# Nanobody design against a Flavobacterium DUF4844 domain-containing protein

Target, a DUF4844 domain-containing protein from Flavobacterium: MSKKEDLIIKLLELKSGCKFERNESLFYSGISDNALKMHLNKLLNNSIDDFIFKIKNGADKIEFQKLIEKGVNQFNSFNLDTEERERICLYYEEIMDIIKLESSDGILNKWMYGFDF

Starting nanobody and first reference: QVQLVESGGGLVQAGDSLTLSCAASGRTFIIRLMGWFRQHPGKEREFVASISWSSGNTYYADSVKGRFTISRDDVKNMVYLQMNSLKPEDTAVYYCAAALRFYDIRNPNSYDYWGQGTQVTVSS

Structure prediction before any mutation:
């Protein structure tokens, strides 16, 4: 199995999973509004598709970091609380771990907290 | 809370090997990343190696690639740093660190918990 194929399989597994559900190990309550949950899930899955496309085309670190930024900014209009924003960042962390991207270049911290270290 | 305790430091000669251990205790299920940093006298802490808790993916500073190996034991909540082919420039205090999030693996400010450090001295 090629290196790219392995990454794509893992991203497809993340895409197919039930997201924004209660998760006690993360102290996450889940989203009770099903319409909101489905909408956020769709946005996250569109972002995952963007990563898959870039993997197939041989993207570099900077291109992946731009995808993280584009991805989290999809959620800005939903007025999400801290718990939801953190859960979203943990999904992008999982994507980073799958593709072995070691740094978001401060993008996740800035989006989550309003500043970077 | 999470507590980290390093062990295995000491004085060795150049070319020798040494294994550092880090025992994690407390609410260890919240840890997503563990790693090692080192601090030379008068310098900032610098990244050495880290391991993702969910995937087992490992990451290394360029200066230690091929010589150092990070590994973990999930049952014992232990992380190990096997250091081979040690050089005098590896002399430093080595710190175990744990993070609840690993958005920027090489940035020490991204790590939430730190051990007390263990001295490694490599003589020529």
């Amino acid at each position: 199995m090629s290196k790219k194929e392995d990454l794509i399989i893992k991203l497809l597994e993340l895409k197919s999973g039930c997201k924004f559900e209660r998760n006690e190990s993360l102290f996450y309550s889940g989203i009770s509004d099903n319409a909101l949950k489905m909408h956020l899930n769709k946005l996250l899955n569109n972002s995952i598709d963007d990563f898959i496309f870039k993997i197939k085309n041989g993207a570099d670190k900077i291109e992946f970091q731009k995808l993280i930024e584009k991805g989290v900014n999809q959620f800005n209009s939903f007025n999400l609380d801290t718990e939801e924003r953190e859960r979203i960042c943990l999904y992008y962390e999982e994507i980073m771990d799958i593709i072995k991207l070691e740094s978001s270049d401060g993008i996740l911290n800035k989006w989550m907290y309003g500043f970077d270290f | 809370q999470v507590q980290l305790v390093e062990s295995g430091g000491g004085l060795v000669q150049a070319g020798d090997s040494l294994t550092l251990s880090c025992a994690a205790s407390g609410r260890t299920f919240i840890i997503r990343l563990m790693g090692w940093f080192r601090q030379h006298p008068g310098k900032e802490r610098e990244f050495v190696a880290s391991i993702s808790w969910s995937s087992g993916n490992t990451y290394y500073a360029d200066s230690v690639k091929g010589r150092f190996t990070i590994s973990r034991d999930d049952v014992k909540n232990m992380v190990y740093l096997q250091m081979n082919s040690l050089k005098p420039e590896d002399t430093a205090v080595y710190y175990c660190a744990a993070a609840l999030r690993f958005y920027d693996i090489r940035n020490p400010n991204s790590y939430d918990y730190w051990g007390q450090g263990t001295q490694v001295t490599v003589s020529s």

All structures and binding outcomes here come from computation, not measurement.

## 1. R101W/F102T

Predicted engagement of the target wanes sharply with R101W/F102T. In the reference's CDR3, R101 forms a salt bridge with target E86 and rests on L90, while binder F102 lies against target E93 and D97, its backbone hydrogen-bonded to E93. The variant cannot be placed reliably on the target. Losing the charge, the ring or both may be responsible.

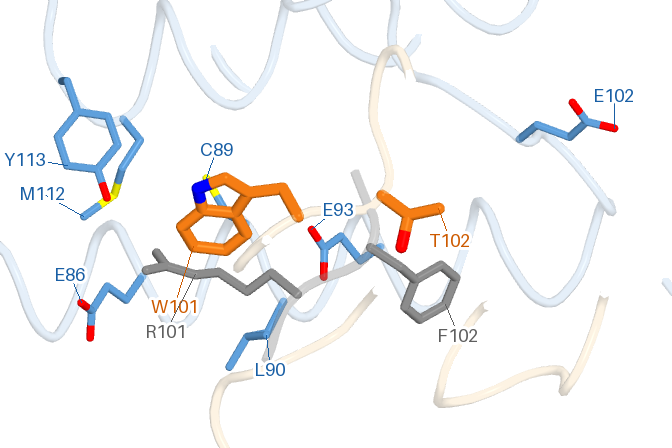
R101W/F102T near target E86, L90 and E93, with old side chains in gray, new ones in orange and target residues in blue. The close-ups each come from a single predicted structure, whose polar contacts are dashed; only those that persist from model to model count as bonds in the text.

## 2. Y59E/N107A

The Y59E/N107A variant is predicted to engage the target far less strongly than the reference. Y59 in CDR2 hydrogen-bonds to target D97 and contacts K100 and E102, whereas N107 in CDR3 only grazes target F117. No dependable complex emerges, plausibly because glutamate brings negative charge close to target D97 and E102.

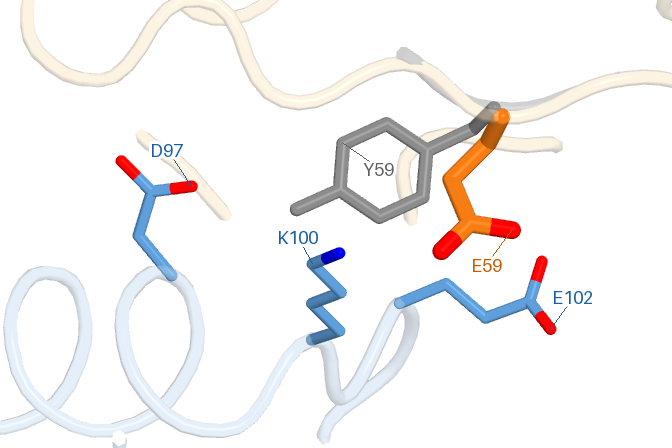
Y59E, overlaid on the reference pose, with target D97, K100 and E102.

## 3. I105L

The computed affinity of the I105L variant comes out ahead of the reference. Either residue at this CDR3 position sits against target E102 and pairs with it backbone to backbone, so the local contacts do not explain the gain. Elsewhere, binder R101 picks up contact with target E93. This variant becomes the reference.

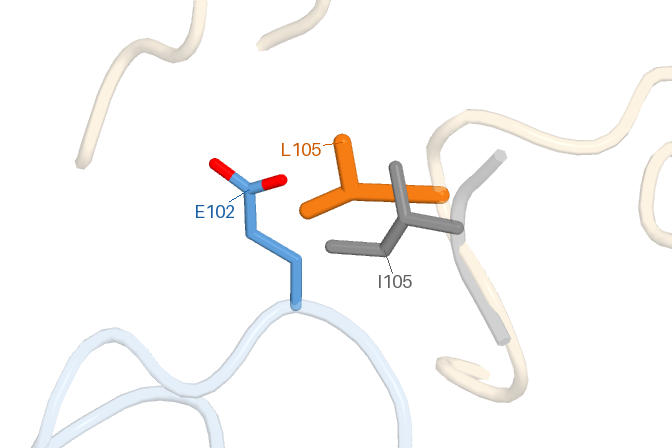
I105L beside target E102.

## 4. F102I

There is reason to expect that F102I makes binding much weaker. In the reference, F102 lies across target E93, M96 and D97, and its backbone hydrogen-bonds to E93. With isoleucine the binder finds no convincing placement, which suggests that this reference depends on the broad aromatic surface.

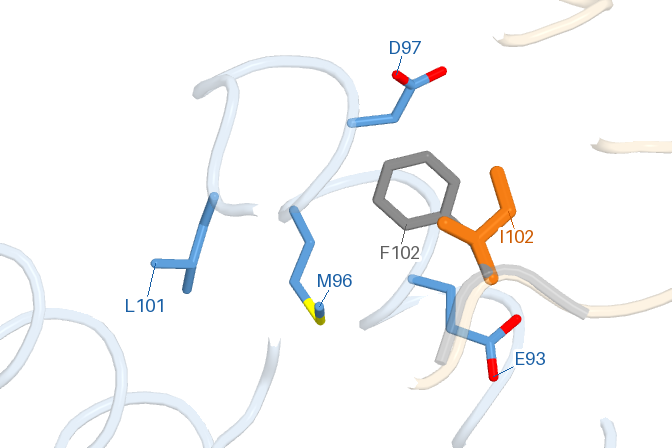
F102I with target E93, M96, D97 and L101.

## 5. L105F

With L105F present, the binder's hold on the target is predicted to loosen greatly. Binder L105 meets target E102 through both packing and a main-chain hydrogen bond. The variant yields no trustworthy complex, perhaps because a rigid ring is too bulky where the backbones approach each other.

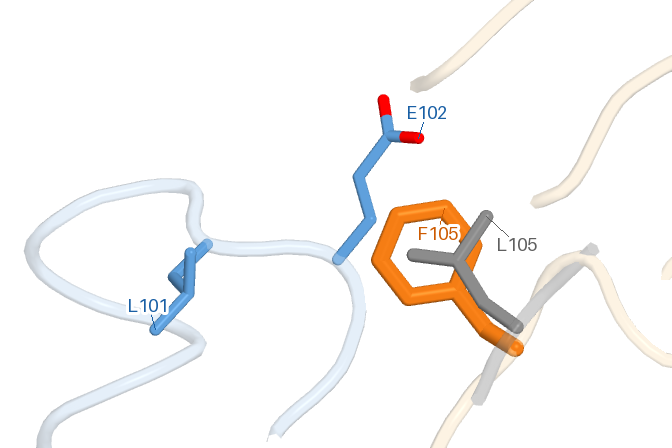
L105F, overlaid on the reference pose, with target L101 and E102.

## 6. S55Y/Y59A

The expected effect of S55Y/Y59A is that binding gets much weaker. Both original CDR2 residues hydrogen-bond to target D97, and the variant's position on the target is uncertain. Alanine removes a hydroxyl suited to that carboxylate, and tyrosine may crowd the space serine occupies, but the effects cannot be separated.

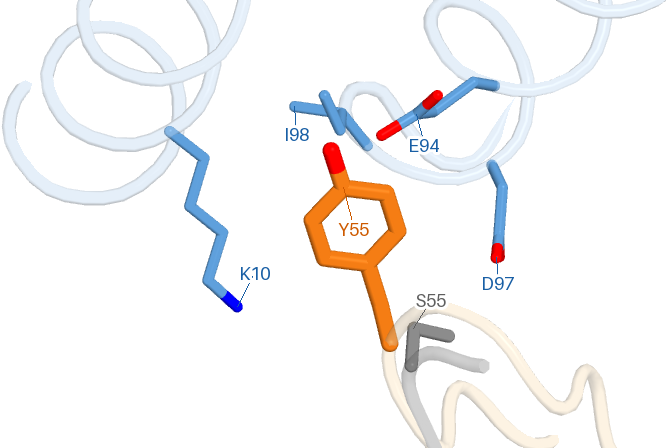
S55Y, overlaid on the reference pose, with target K10, E94, D97 and I98.

## 7. F29S/Y103D

Modelled engagement of the target intensifies with F29S/Y103D. In CDR1, F29 leans on target F27, whereas serine contacts target S25 and hydrogen-bonds to its backbone. In CDR3, Y103 rests against target N109, whereas aspartate hydrogen-bonds to target S104 and N109 and pairs with the S104 backbone.

Binder R101 also gains a hydrogen bond to target N109 while leaving L90, and binder D104 gains one to target S103. These polar contacts seem to outweigh placing a negative charge near target E93, though neither edit can take sole credit. Both are carried forward in the new reference.

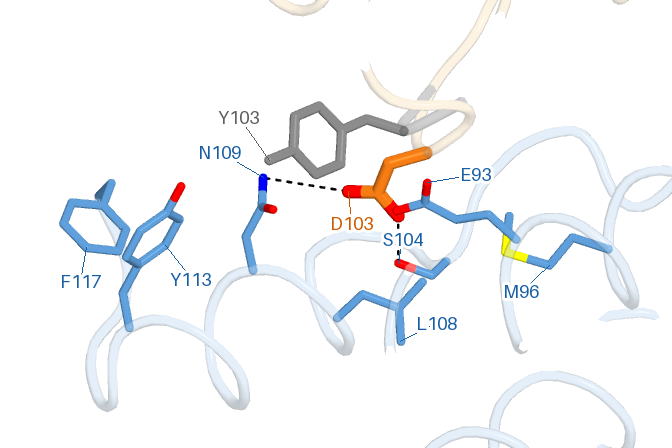
Y103D with target E93, M96, S104 and N109.

## 8. S29G/D103Y

The S29G/D103Y variant is modelled as engaging the target far less strongly than the reference. Glycine loses the hydrogen bond to target S25 and only brushes it. Tyrosine contacts target C89, E93, L108 and N109 and keeps the backbone pairing with S104, but lacks aspartate's other hydrogen bonds.

Binder R101 shifts its salt bridge from target E93 to E86 and loses its bond to N109, and binder F102 leaves target M96. The added packing apparently cannot offset these losses.

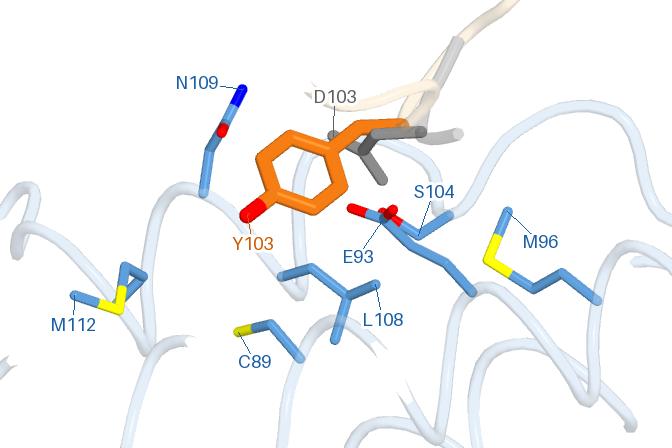
D103Y with target C89, E93, S104, L108 and N109.

## 9. F102I

Set against the current reference, the predicted affinity of the F102I variant comes out about even. Isoleucine keeps the backbone hydrogen bond to target E93 and the contact with D97, but gives up packing against E93 and M96. Binder D103 gains packing against target E93 and S104.

The same edit is very costly in variant 4, so F29S/Y103D appears to make the ring dispensable. The reference keeps F102.

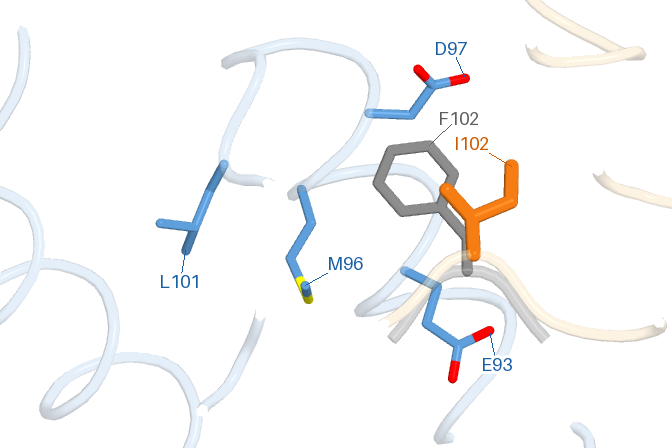
F102I among target E93, M96, D97 and L101.

## 10. I30A/A99G

There is reason to expect that I30A/A99G makes binding stronger. I30 in CDR1 lies against target F27, while alanine only skims target S25 and F27. Position 99 in CDR3 has no stable target contact before or after, and binder D104 loses its hydrogen bond to target S103. The contacts do not account for the improvement. Both edits join the reference.

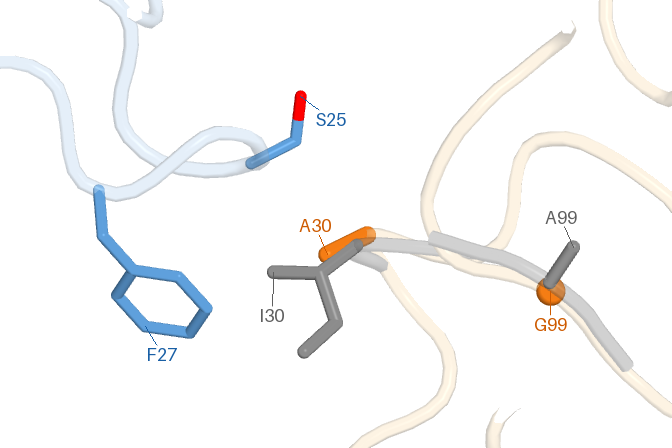
I30A/A99G with target S25 and F27.

## 11. R27H/D103E

With R27H/D103E, the binder's hold on the target is expected to loosen. Histidine in CDR1 preserves arginine's contact with target F27. Glutamate still hydrogen-bonds to target S104, but leaves M96 and reaches L108, N109 and the backbone of G106. Binder D104 loses its backbone pairing with target E102, so the longer side chain may displace the loop, although R27H could also contribute.

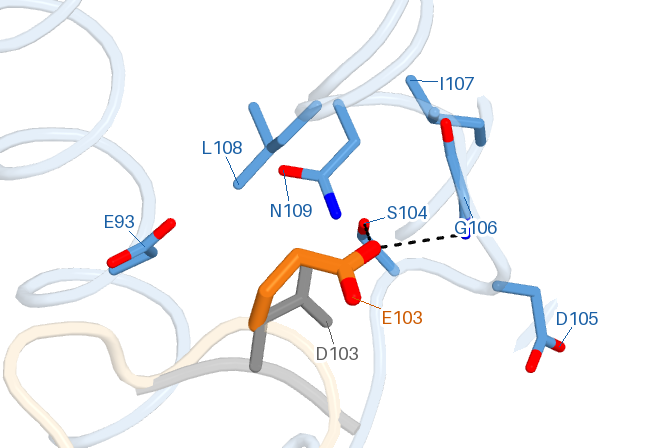
D103E with target S104, G106, L108 and N109.

## 12. F102Y/R106K

The predicted effect of F102Y/R106K is that binding gets weaker. Tyrosine retains phenylalanine's contacts, adding packing against target E93 and a hydrogen bond to the backbone of L101. Lysine, also in CDR3, keeps the salt bridge with target E102. Binder D103 loses contact with target M96, but the contacts offer no clear explanation.

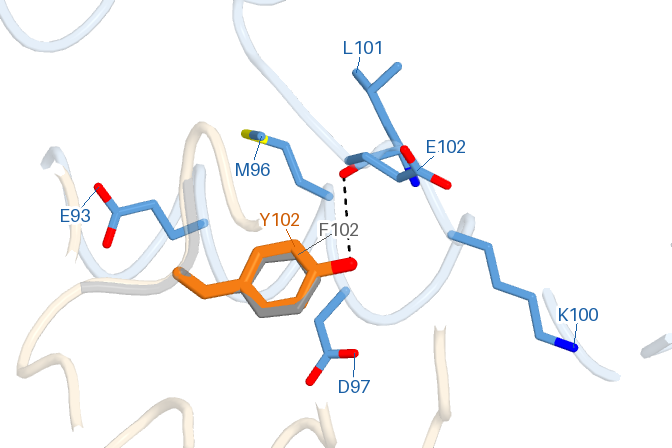
F102Y with target E93, M96, D97 and L101.

## 13. D103N

Computed engagement of the target wanes with D103N. Asparagine removes the negative charge beside target E93 and still bonds to the backbone of S104, yet loses the other S104 hydrogen bond and the packing against M96 and S104.

Binder D104 regains its bond to target S103, but binder S54, F102 and L105 lose hydrogen bonds to target D97, E93 and E102, respectively. The carboxylate seems to help seat the wider interface.

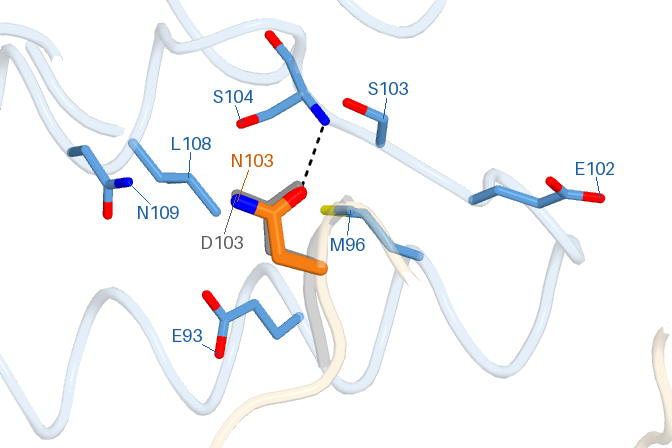
D103N with target E93, M96, S103 and S104.

## 14. R101Q/F102Y

The R101Q/F102Y variant is predicted to engage the target far less strongly than the reference. Binder R101 forms a salt bridge with target E93 and a hydrogen bond to N109, while binder F102 covers target M96 and D97. The variant has no reliable binding geometry. Since variant 12 still docks with F102Y, the lost positive charge is the likelier cause, though it is not tested alone.

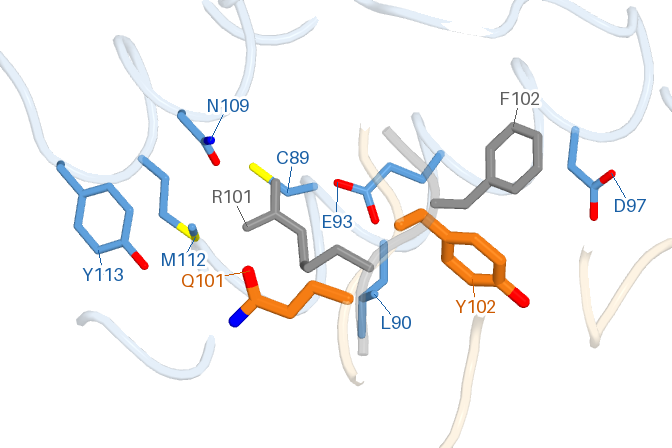
R101Q/F102Y, overlaid on the reference pose, with target E93, D97 and N109.

## 15. D103V

The modelled affinity of the D103V variant comes out far behind the reference. Valine touches target E93, but loses aspartate's hydrogen bonds to target S104 and its contact with M96. Binder S29 also leaves target S25, and binder D104 loses its backbone pairing with target E102. A nonpolar side chain apparently cannot anchor the loop here.

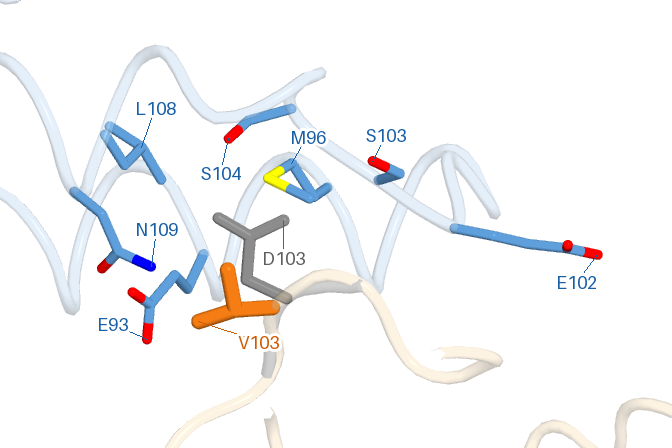
D103V with target E93, M96, E102 and S104.

## 16. R27E/Y59D

There is reason to expect that R27E/Y59D makes binding much weaker. In the reference, R27 lies against target F27, and binder Y59 against target E102. No credible complex is found for the variant. As in variant 2, an acid at binder position 59 may be repelled by target D97 and E102, but the charge reversal in CDR1 could matter too.

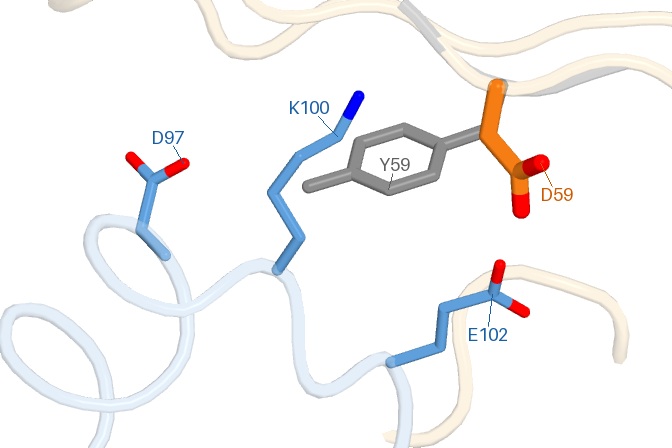
Y59D, overlaid on the reference pose, with target D97, K100 and E102.

## 17. D103L

With D103L present, the binder's predicted hold on the target loosens greatly. Leucine makes only glancing contacts where aspartate hydrogen-bonds to target S104. Binder S29, R101 and D104 also lose hydrogen bonds to target S25, N109 and E102, respectively. As with valine, hydrophobic bulk seems a poor substitute for polar anchoring.

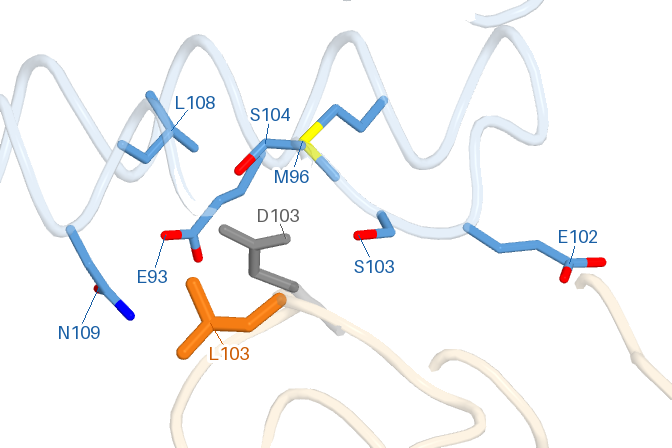
D103L with target E93, E102, S104 and N109.

## Final design

The best design carries F29S/I30A/A99G/Y103D/I105L and is predicted to bind far better than the starting nanobody, with a confidently modelled interface.

Final sequence: QVQLVESGGGLVQAGDSLTLSCAASGRTSAIRLMGWFRQHPGKEREFVASISWSSGNTYYADSVKGRFTISRDDVKNMVYLQMNSLKPEDTAVYYCAAGLRFDDLRNPNSYDYWGQGTQVTVSS

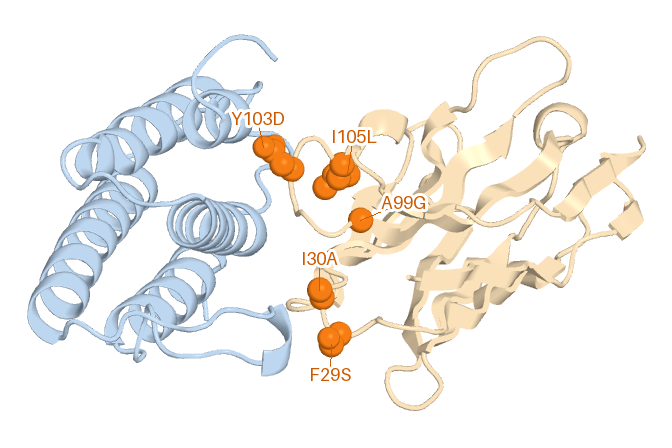
The final complex, with the target in pale blue, the binder in pale orange and side chains that differ from the start as orange spheres.

## What this target wants from a binder

The predictions favor hydrogen-bond donors and positive charges facing the target's acidic residues. In CDR2, S52, S54, S55 and N57 bond to target D97, and binder Y59 rests on target E102. In CDR3, R101 and R106 form salt bridges with target E93 and E102, respectively, while binder D104 and L105 pair with the backbone of target E102.

At binder position 103 they favor aspartate, which bonds to target S104, over asparagine and especially over valine or leucine. Position 105 does best with leucine. Position 102 suits phenylalanine, with isoleucine tolerated once F29S/Y103D is present. In CDR1, R27 contacts target F27, and the small S29 and A30 are favored near target S25, though each arrives with a partner edit.

The predictions argue against phenylalanine at binder position 105 and nonpolar side chains at 103. On the less direct evidence of paired edits, they also discourage acids at 59, bulk at 55 and loss of the positive charge at 101.